# Minibinder design against the 2Fe-2S ferredoxin-type domain of tert-butanol monooxygenase reductase

The target is the 2Fe-2S ferredoxin-type domain of the tert-butanol monooxygenase / tert-amyl alcohol desaturase reductase subunit from Aquincola tertiaricarbonis.

Target sequence: FQIKIASTGTVLTVPNDKSIAQVLGEHGIEVPTSCQSGLCGTCKVRYLAGDVEHRDYLLSAEARTQFLTTCVSRSKGATLVLDL

Starting binder sequence: SNYFVERTMREFAINLRRQIREEKGRYPSKKEFRRKALEIAERAAPRVFKSEYEFRLALRVMNETIDQQ

Structure prediction before any mutation:
């Protein structure tokens, strides 16, 4: 799948063997991470569009409508638009 | 190492409490929060922790963090 950085329009590919957080870091965009397991919630980022496959344990159903965890979340669709 | 588990559980407790506060407009009671936190930690345990020992340590740190709130 792909991610789009809303502020710049930059589009990045997220391969199956990398997390969103890893891809962002490789492109110079720092997102805080800690446990990288979806439990601690430190890697939470707001998204503006897309169909998220949530794999975290922390976010409420309400929070999942607005946020994803860059360490574990994937996409059900082609593109996620991140509020970065 | 025990440091990774300790950091993870401290951040978990802090972030969960903040999420509840943001959604409900008030902090939960320690009893209510401990129950909620335990439920989440138990559900995560098969994928997050490597052993029963590691899980027991995680619960100890979680409860200590909650007690300090």
């Amino acid at each position: 799948f792909q991610i789009k950085i809303a502020s710049t329009g930059t589009v990045l590919t997220v391969p199956n063997d990398k997390s969103i957080a890893q891809v962002l870091g490789e492109h110079g965009i720092e997102v805080p991470t800690s446990c990288q397991s979806g439990l601690c919630g430190t890697c939470k980022v707001r998204y503006l569009a897309g169909d998220v496959e949530h794999r975290d344990y922390l976010l409420s159903a309400e929070a999942r409508t607005q946020f994803l965890t860059t360490c574990v979340s994937r996409s059900k669709g082609a593109t996620l638009v991140l509020d970065l | 190492s025990n440091y990774f588990v300790e950091r993870t559980m401290r951040e978990f407790a802090i972030n969960l409490r903040r999420q509840i506060r943001e959604e409900k407009g008030r902090y939960p009671s320690k009893k209510e929060f401990r129950r909620k936190a335990l439920e989440i930690a138990e559900r995560a345990a098969p994928r997050v922790f490597k052993s029963e020992y590691e899980f027991r340590l995680a619960l100890r740190v979680m409860n200590e963090t909650i007690d300090q709130q």

All structures and binding effects described here are computed, not measured.

## Glu11Ile/Phe12Met

Carrying Glu11Ile/Phe12Met, the modelled complex appears more stable than with the starting binder. Both positions lie in the binder's first helix. Glu11 hydrogen-bonds to target Ser34 and Thr42, whereas Ile11 rests against target Cys40. Met12 keeps the phenylalanine's contacts with target Leu39 and Leu58 and also reaches Cys40.

Nearby, binder Arg7 loses its hydrogen bond to Ser34, while binder Thr8, Gln19 and Ile40 gain packing against Leu39, Ser60 and Leu58, respectively. Nonpolar cover around Cys40 may outweigh the lost hydrogen bonds, though neither change can be credited alone. This mutant becomes the working design.

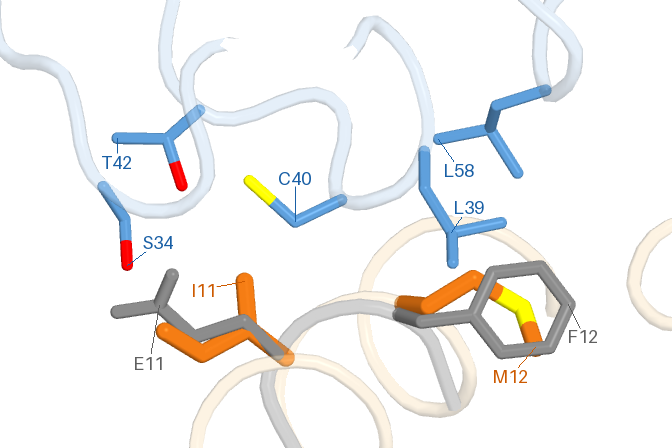
Glu11Ile/Phe12Met beside target Ser34, Leu39, Cys40, Thr42 and Leu58, with old side chains in gray, new ones in orange and target residues in blue. These views use one predicted model apiece and draw its polar contacts as dashes; only those that persist from model to model count as bonds in the text.

## Leu16Arg/Ile40Ser

The predicted call on Leu16Arg/Ile40Ser is greatly reduced binding. In the working design, Leu16 in the first helix and Ile40 in the second both meet target Leu58, and Ile40 also touches target Tyr57. The mutant cannot be placed reliably on the target. A charge and a small polar group are probably poor partners for this hydrophobic patch, but their effects are not separated.

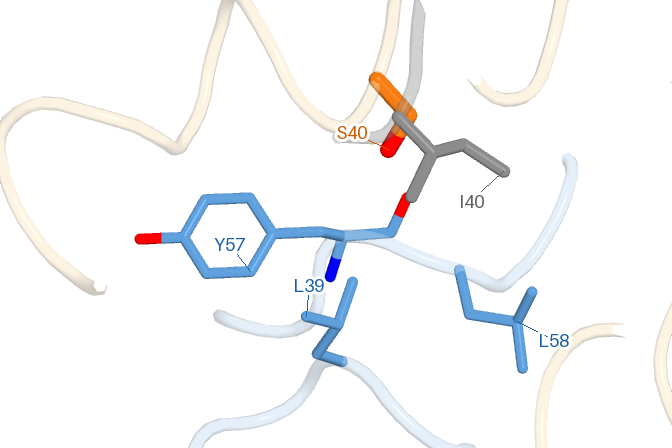
Ile40Ser, laid onto the earlier design's pose, near target Leu39, Tyr57 and Leu58.

## Glu23Pro

With Glu23Pro, binding drops sharply, per the model. Glu23, late in the first helix, hydrogen-bonds to target Ser60 and lies against target Glu62 despite their like charges. Proline loses the hydrogen bond and only grazes Glu62, and binder Phe49 leaves target Leu39. Any relief from repulsion seems outweighed by these losses and perhaps by proline's tendency to disrupt a helix.

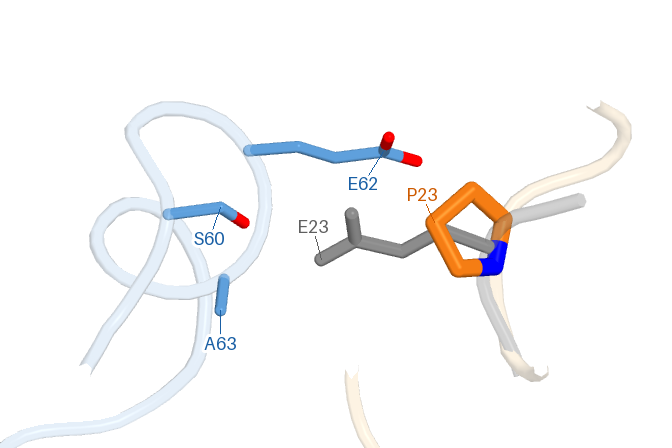
Glu23Pro near target Ser60, Glu62 and Ala63.

## Gln19Arg

The expected consequence of Gln19Arg is much weaker binding. From the first helix, Gln19 hydrogen-bonds to the backbone of target Leu58 and Ser60 while packing against Leu59 and Ser60. With arginine, no dependable binding arrangement emerges. The glutamine amide can both donate and accept hydrogen bonds, and a longer, charged side chain that only donates probably cannot match that fit.

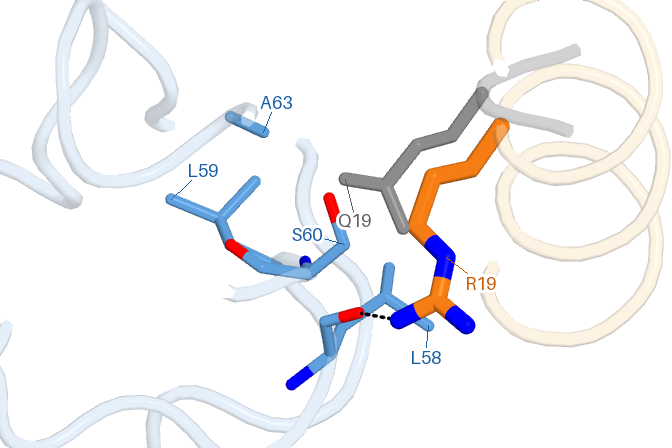
Gln19Arg beside target Leu58, Leu59, Ser60 and Ala63.

## Glu22Phe/Phe49Tyr

With Glu22Phe/Phe49Tyr, the computed complex appears less stable than that of the working design. Glu22 in the first helix only brushes target Lys44, and Phe22 finds no lasting partner. In the loop after the second helix, Tyr49 sits against target Leu39 just as Phe49 does.

Elsewhere, binder Ala44 loses Leu39, binder Phe4 gains target Ser34, and binder Arg43 no longer lies close to the like charge of target Arg64. These mixed shifts do not clearly explain the decline.

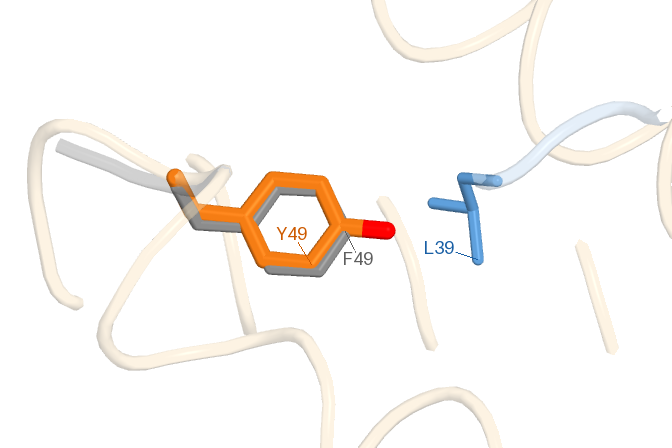
Phe49Tyr beside target Leu39.

## Met12Leu/Ile40Leu

Met12Leu/Ile40Leu is predicted to reduce binding severely. Binder Met12 spans target Leu39, Cys40 and Leu58, while binder Ile40 covers Tyr57 and Leu58. The mutant has no trustworthy placement, so its contacts cannot be compared. Both changes preserve hydrophobic character, which suggests that side-chain shape matters at one or both positions.

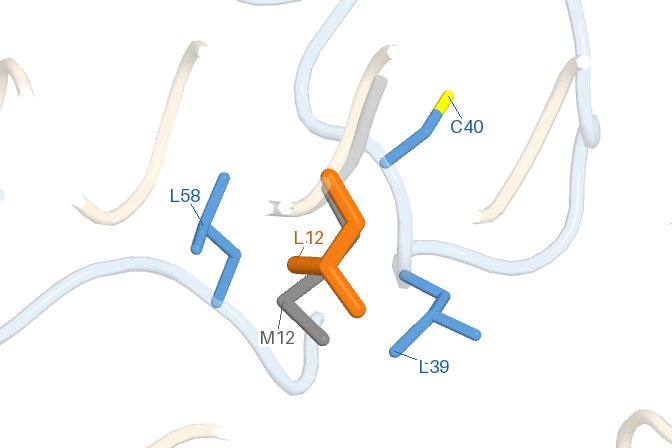
Met12Leu among target Leu39, Cys40 and Leu58.

## Met12Phe/Arg43Glu

Modelled binding falls with Met12Phe/Arg43Glu. The restored Phe12 touches target Leu39 and Leu58 but not Cys40. In the second helix, Glu43 removes the like-charge pairing with target Arg64, but merely leans on Tyr57 where arginine hydrogen-bonds to its backbone.

Binder Thr8 also loses Leu39 and binder Ile40 loses Leu58, although binder Val48 gains Leu39. The missing Cys40 contact, the missing hydrogen bond or both could be responsible.

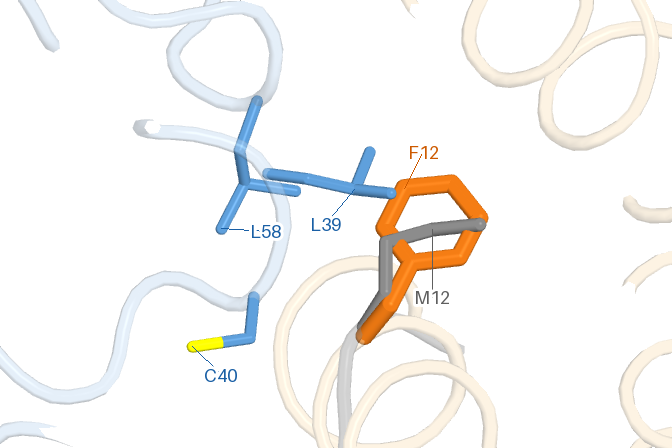
Met12Phe among target Leu39, Cys40 and Leu58.

## Asn15Tyr

Asn15Tyr brings a large predicted weakening of binding. Asn15, midway along the first helix, hydrogen-bonds to the backbone of target Cys40. Tyrosine gives up that bond and lies against target Gly41 and Thr42. The site appears to favor a compact polar group that can meet the backbone, and aromatic packing does not seem to compensate.

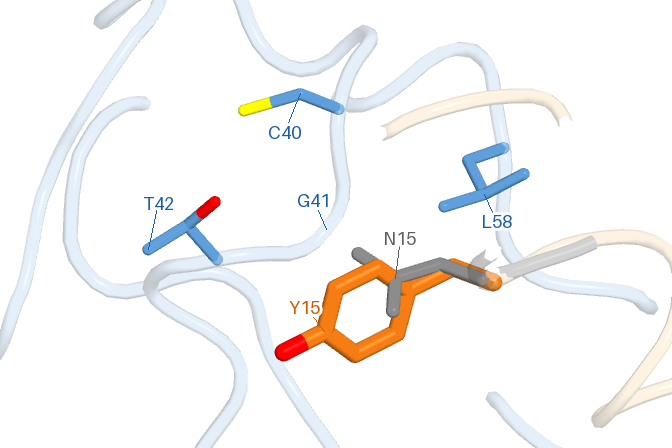
Asn15Tyr beside target Cys40, Gly41, Thr42 and Leu58.

## Met12Trp/Arg43Leu

Carrying Met12Trp/Arg43Leu, the modelled complex appears far less stable than the working design's, and its geometry is uncertain. Tryptophan may be too bulky for the space Met12 fills among target Leu39, Cys40 and Leu58. Leucine, meanwhile, cannot reproduce the side-chain hydrogen bond from Arg43 to the backbone of target Tyr57. Either change could account for the loss.

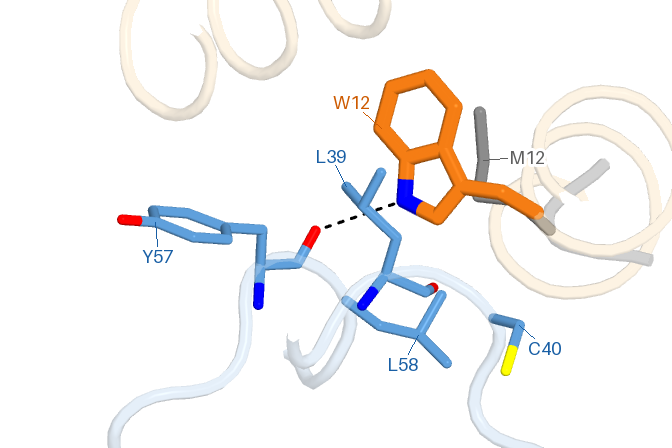
Met12Trp near target Leu39, Cys40, Tyr57 and Leu58.

## Gln19Lys

For Gln19Lys, the predicted call is strongly reduced binding. As with arginine here, the binder finds no convincing position on the target. Lysine is slimmer than arginine but likewise lacks the neutral amide, which supports the inference that the backbone of target Leu58 and Ser60 needs glutamine's particular reach and hydrogen-bonding pattern.

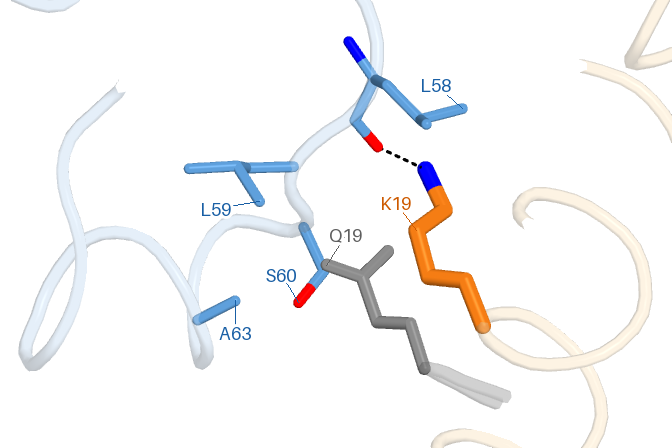
Gln19Lys beside target Leu58, Leu59, Ser60 and Ala63.

## Gln19Ser/Glu23Arg

With Gln19Ser/Glu23Arg, binding drops steeply in the model, and the binder's placement is unreliable. Serine is probably too short to reach the backbone of target Leu58 and Ser60. Arg23 replaces the residue that hydrogen-bonds to Ser60, though in principle it could pair with target Glu62. Because position 19 is already known to be sensitive, this mutant says little about charge reversal at 23 alone.

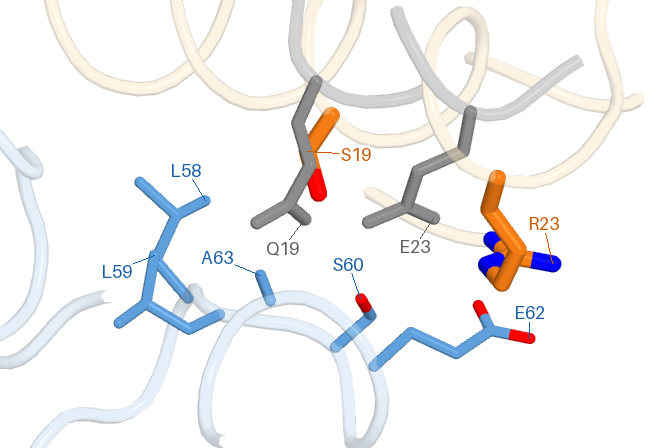
Gln19Ser/Glu23Arg near target Leu58, Leu59, Ser60, Glu62 and Ala63.

## Thr8Asn

The predicted consequence of Thr8Asn is strengthened binding. Thr8, early in the first helix, packs against target Cys35 and Leu39. Asn8 stays against Cys35 and adds hydrogen bonds to Ser34 and the Cys35 backbone. Its amide apparently satisfies polar groups on this loop well enough to offset the loss of Leu39 contact both here and at binder Ala44. The change joins Ile11 and Met12 in the working design.

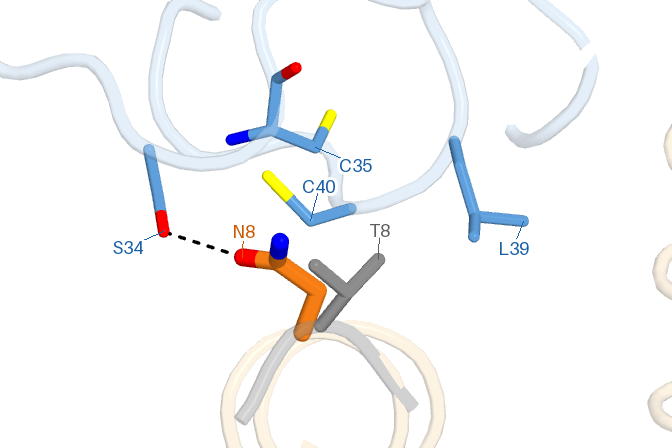
Thr8Asn beside target Ser34, Cys35, Leu39 and Cys40.

## Arg18Glu

Carrying Arg18Glu, the computed complex appears about as stable as the working design's. Neither side chain at this first-helix position keeps a contact with the target, which is probably why a charge reversal matters so little. The working design retains Arg18.

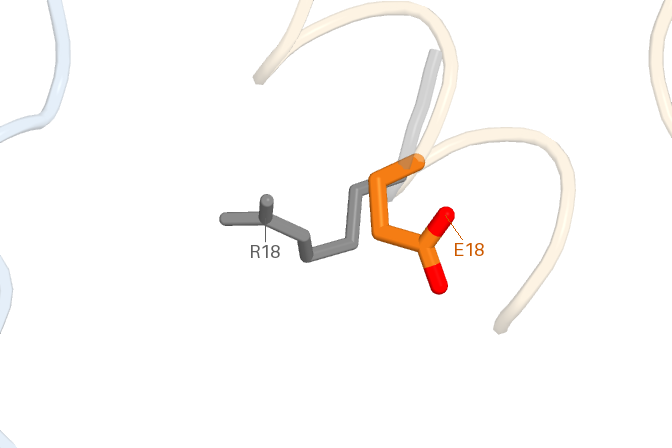
Arg18Glu, with no target residue close enough to be drawn.

## Gln19Val/Arg43Lys

Gln19Val/Arg43Lys is predicted to reduce binding greatly. Val19 hardly reaches target Leu58 and Ser60, and its side chain cannot hydrogen-bond to their backbone. Lys43 rests on target Tyr57 without arginine's backbone hydrogen bond.

Binder Glu23 also trades its hydrogen bond to Ser60 for simple packing and leaves Glu62. New packing of binder Asn8 on Ser34 and binder Met9 on Leu39 does not appear to compensate. The result fits the other changes at 19, although Lys43 may contribute.

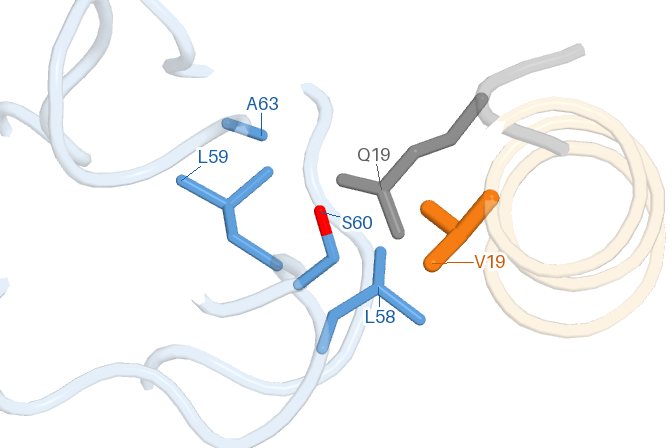
Gln19Val beside target Leu58, Leu59, Ser60 and Ala63.

## Asn15Ser

With Asn15Ser, binding declines, per the model. Serine preserves the hydrogen bond to the backbone of target Cys40, but binder Met12 loses its packing against that residue. The penalty is smaller than with tyrosine, suggesting that the hydrogen bond matters and that asparagine's size also helps the surrounding fit.

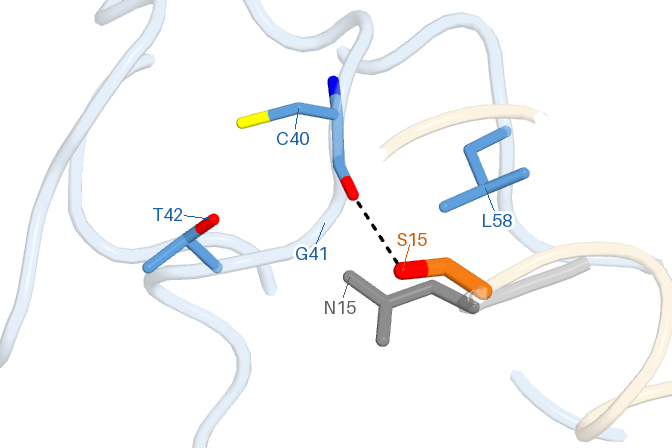
Asn15Ser beside target Cys40, Gly41, Thr42 and Leu58.

## Ile11Val/Arg47Tyr

The expected consequence of Ile11Val/Arg47Tyr is weakened binding. Val11 still touches target Cys40, while Tyr47 in the second helix packs against target Tyr57, which Arg47 only skims in the working design. The contacts alone do not explain the decline. The smaller valine may cover Cys40 less well, but the two changes are not tested apart.

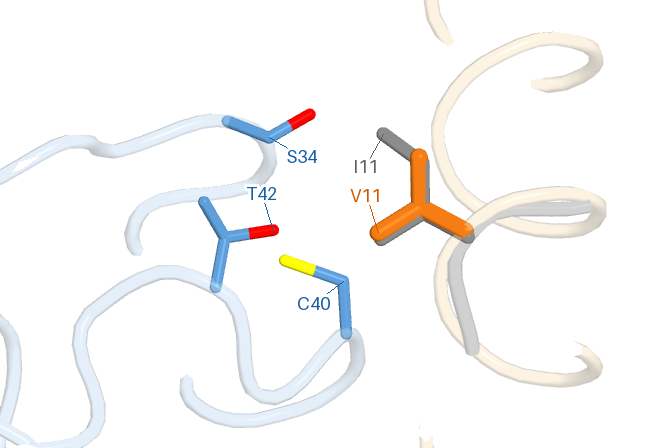
Ile11Val near target Ser34, Cys40 and Thr42.

## Met9Leu

Carrying Met9Leu, the modelled complex appears much less stable than the working design's. Both methionine and leucine at this first-helix position make only marginal contact with target Leu39, so the contacts offer no explanation for so large an effect. Leucine's branching might disturb the binder's own packing, but that is conjecture.

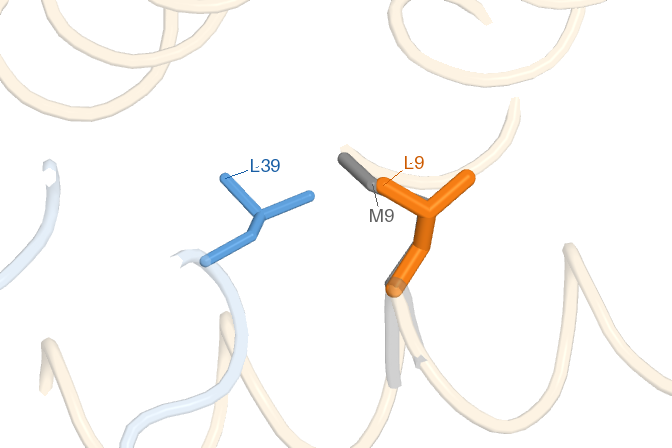
Met9Leu near target Leu39.

## Val61Thr/Gln68Asn

The predicted call on Val61Thr/Gln68Asn is enhanced binding. Both positions lie in the third helix, and neither holds a contact with the target before or after the change. The visible difference is that binder Met9 now packs against target Leu39. An indirect adjustment of the helices is possible, but the contacts do not establish a cause or single out either change. Both enter the working design.

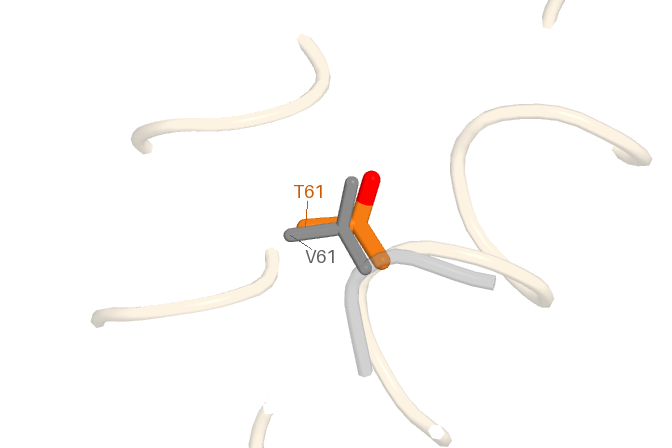
Val61Thr, with no target residue close enough to be drawn.

## The best design

The best design carries Thr8Asn/Glu11Ile/Phe12Met/Val61Thr/Gln68Asn. Its interface is modelled with confidence, and its predicted binding is far better than that of the starting binder.

Final binder sequence: SNYFVERNMRIMAINLRRQIREEKGRYPSKKEFRRKALEIAERAAPRVFKSEYEFRLALRTMNETIDNQ

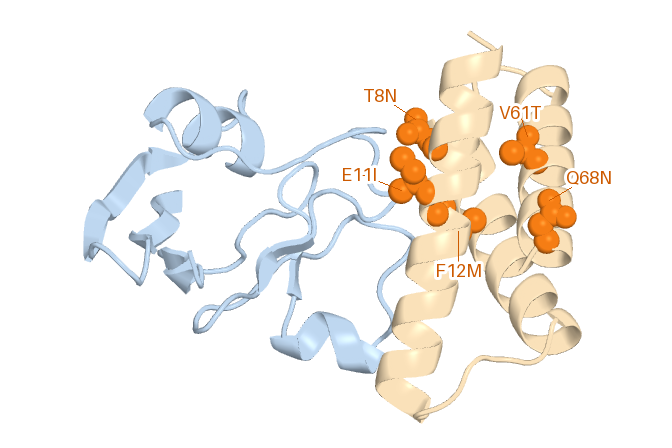
The whole final complex, with the target in pale blue, the binder in pale orange and the side chains that differ from the start as orange spheres.

## What this target wants from a binder

The predictions favor precisely placed amides along the binder's first helix that hydrogen-bond to the backbone of the target's loops. Asn8 meets target Ser34 and Cys35, Asn15 meets Cys40, and Gln19 meets Leu58 and Ser60. Single changes support each choice, and every mutant that replaces Gln19 fares far worse.

Between these polar anchors, the predictions favor hydrophobic side chains of the appropriate shape. Binder Ile11 and the flexible Met12 cover target Cys40, with Met12 also reaching Leu39 and Leu58. Binder Leu16 and Ile40 complete the packing around Leu58 and Tyr57. The evidence for these four positions comes from paired changes, so their individual weights are uncertain.

At the edges, the favored design keeps binder Glu23 bonded to target Ser60 and binder Arg43 bonded to the Tyr57 backbone, even though each sits near a like charge. Binder Phe4 packs against target Ser34 and Cys35, Met9 and Phe49 against Leu39, and Ala44, Arg47 and Val48 against Tyr57. Position 18 tolerates charge reversal, and Thr61 with Asn68 is favored for reasons that remain unclear.

The predictions argue against positive charge at 19, tyrosine or serine at 15, proline at 23 and leucine at 9. With less certainty, they also disfavor polar groups in the patch around target Leu58, leucine or aromatic rings at 12, and giving up the Arg43 hydrogen bond to relieve a nearby charge.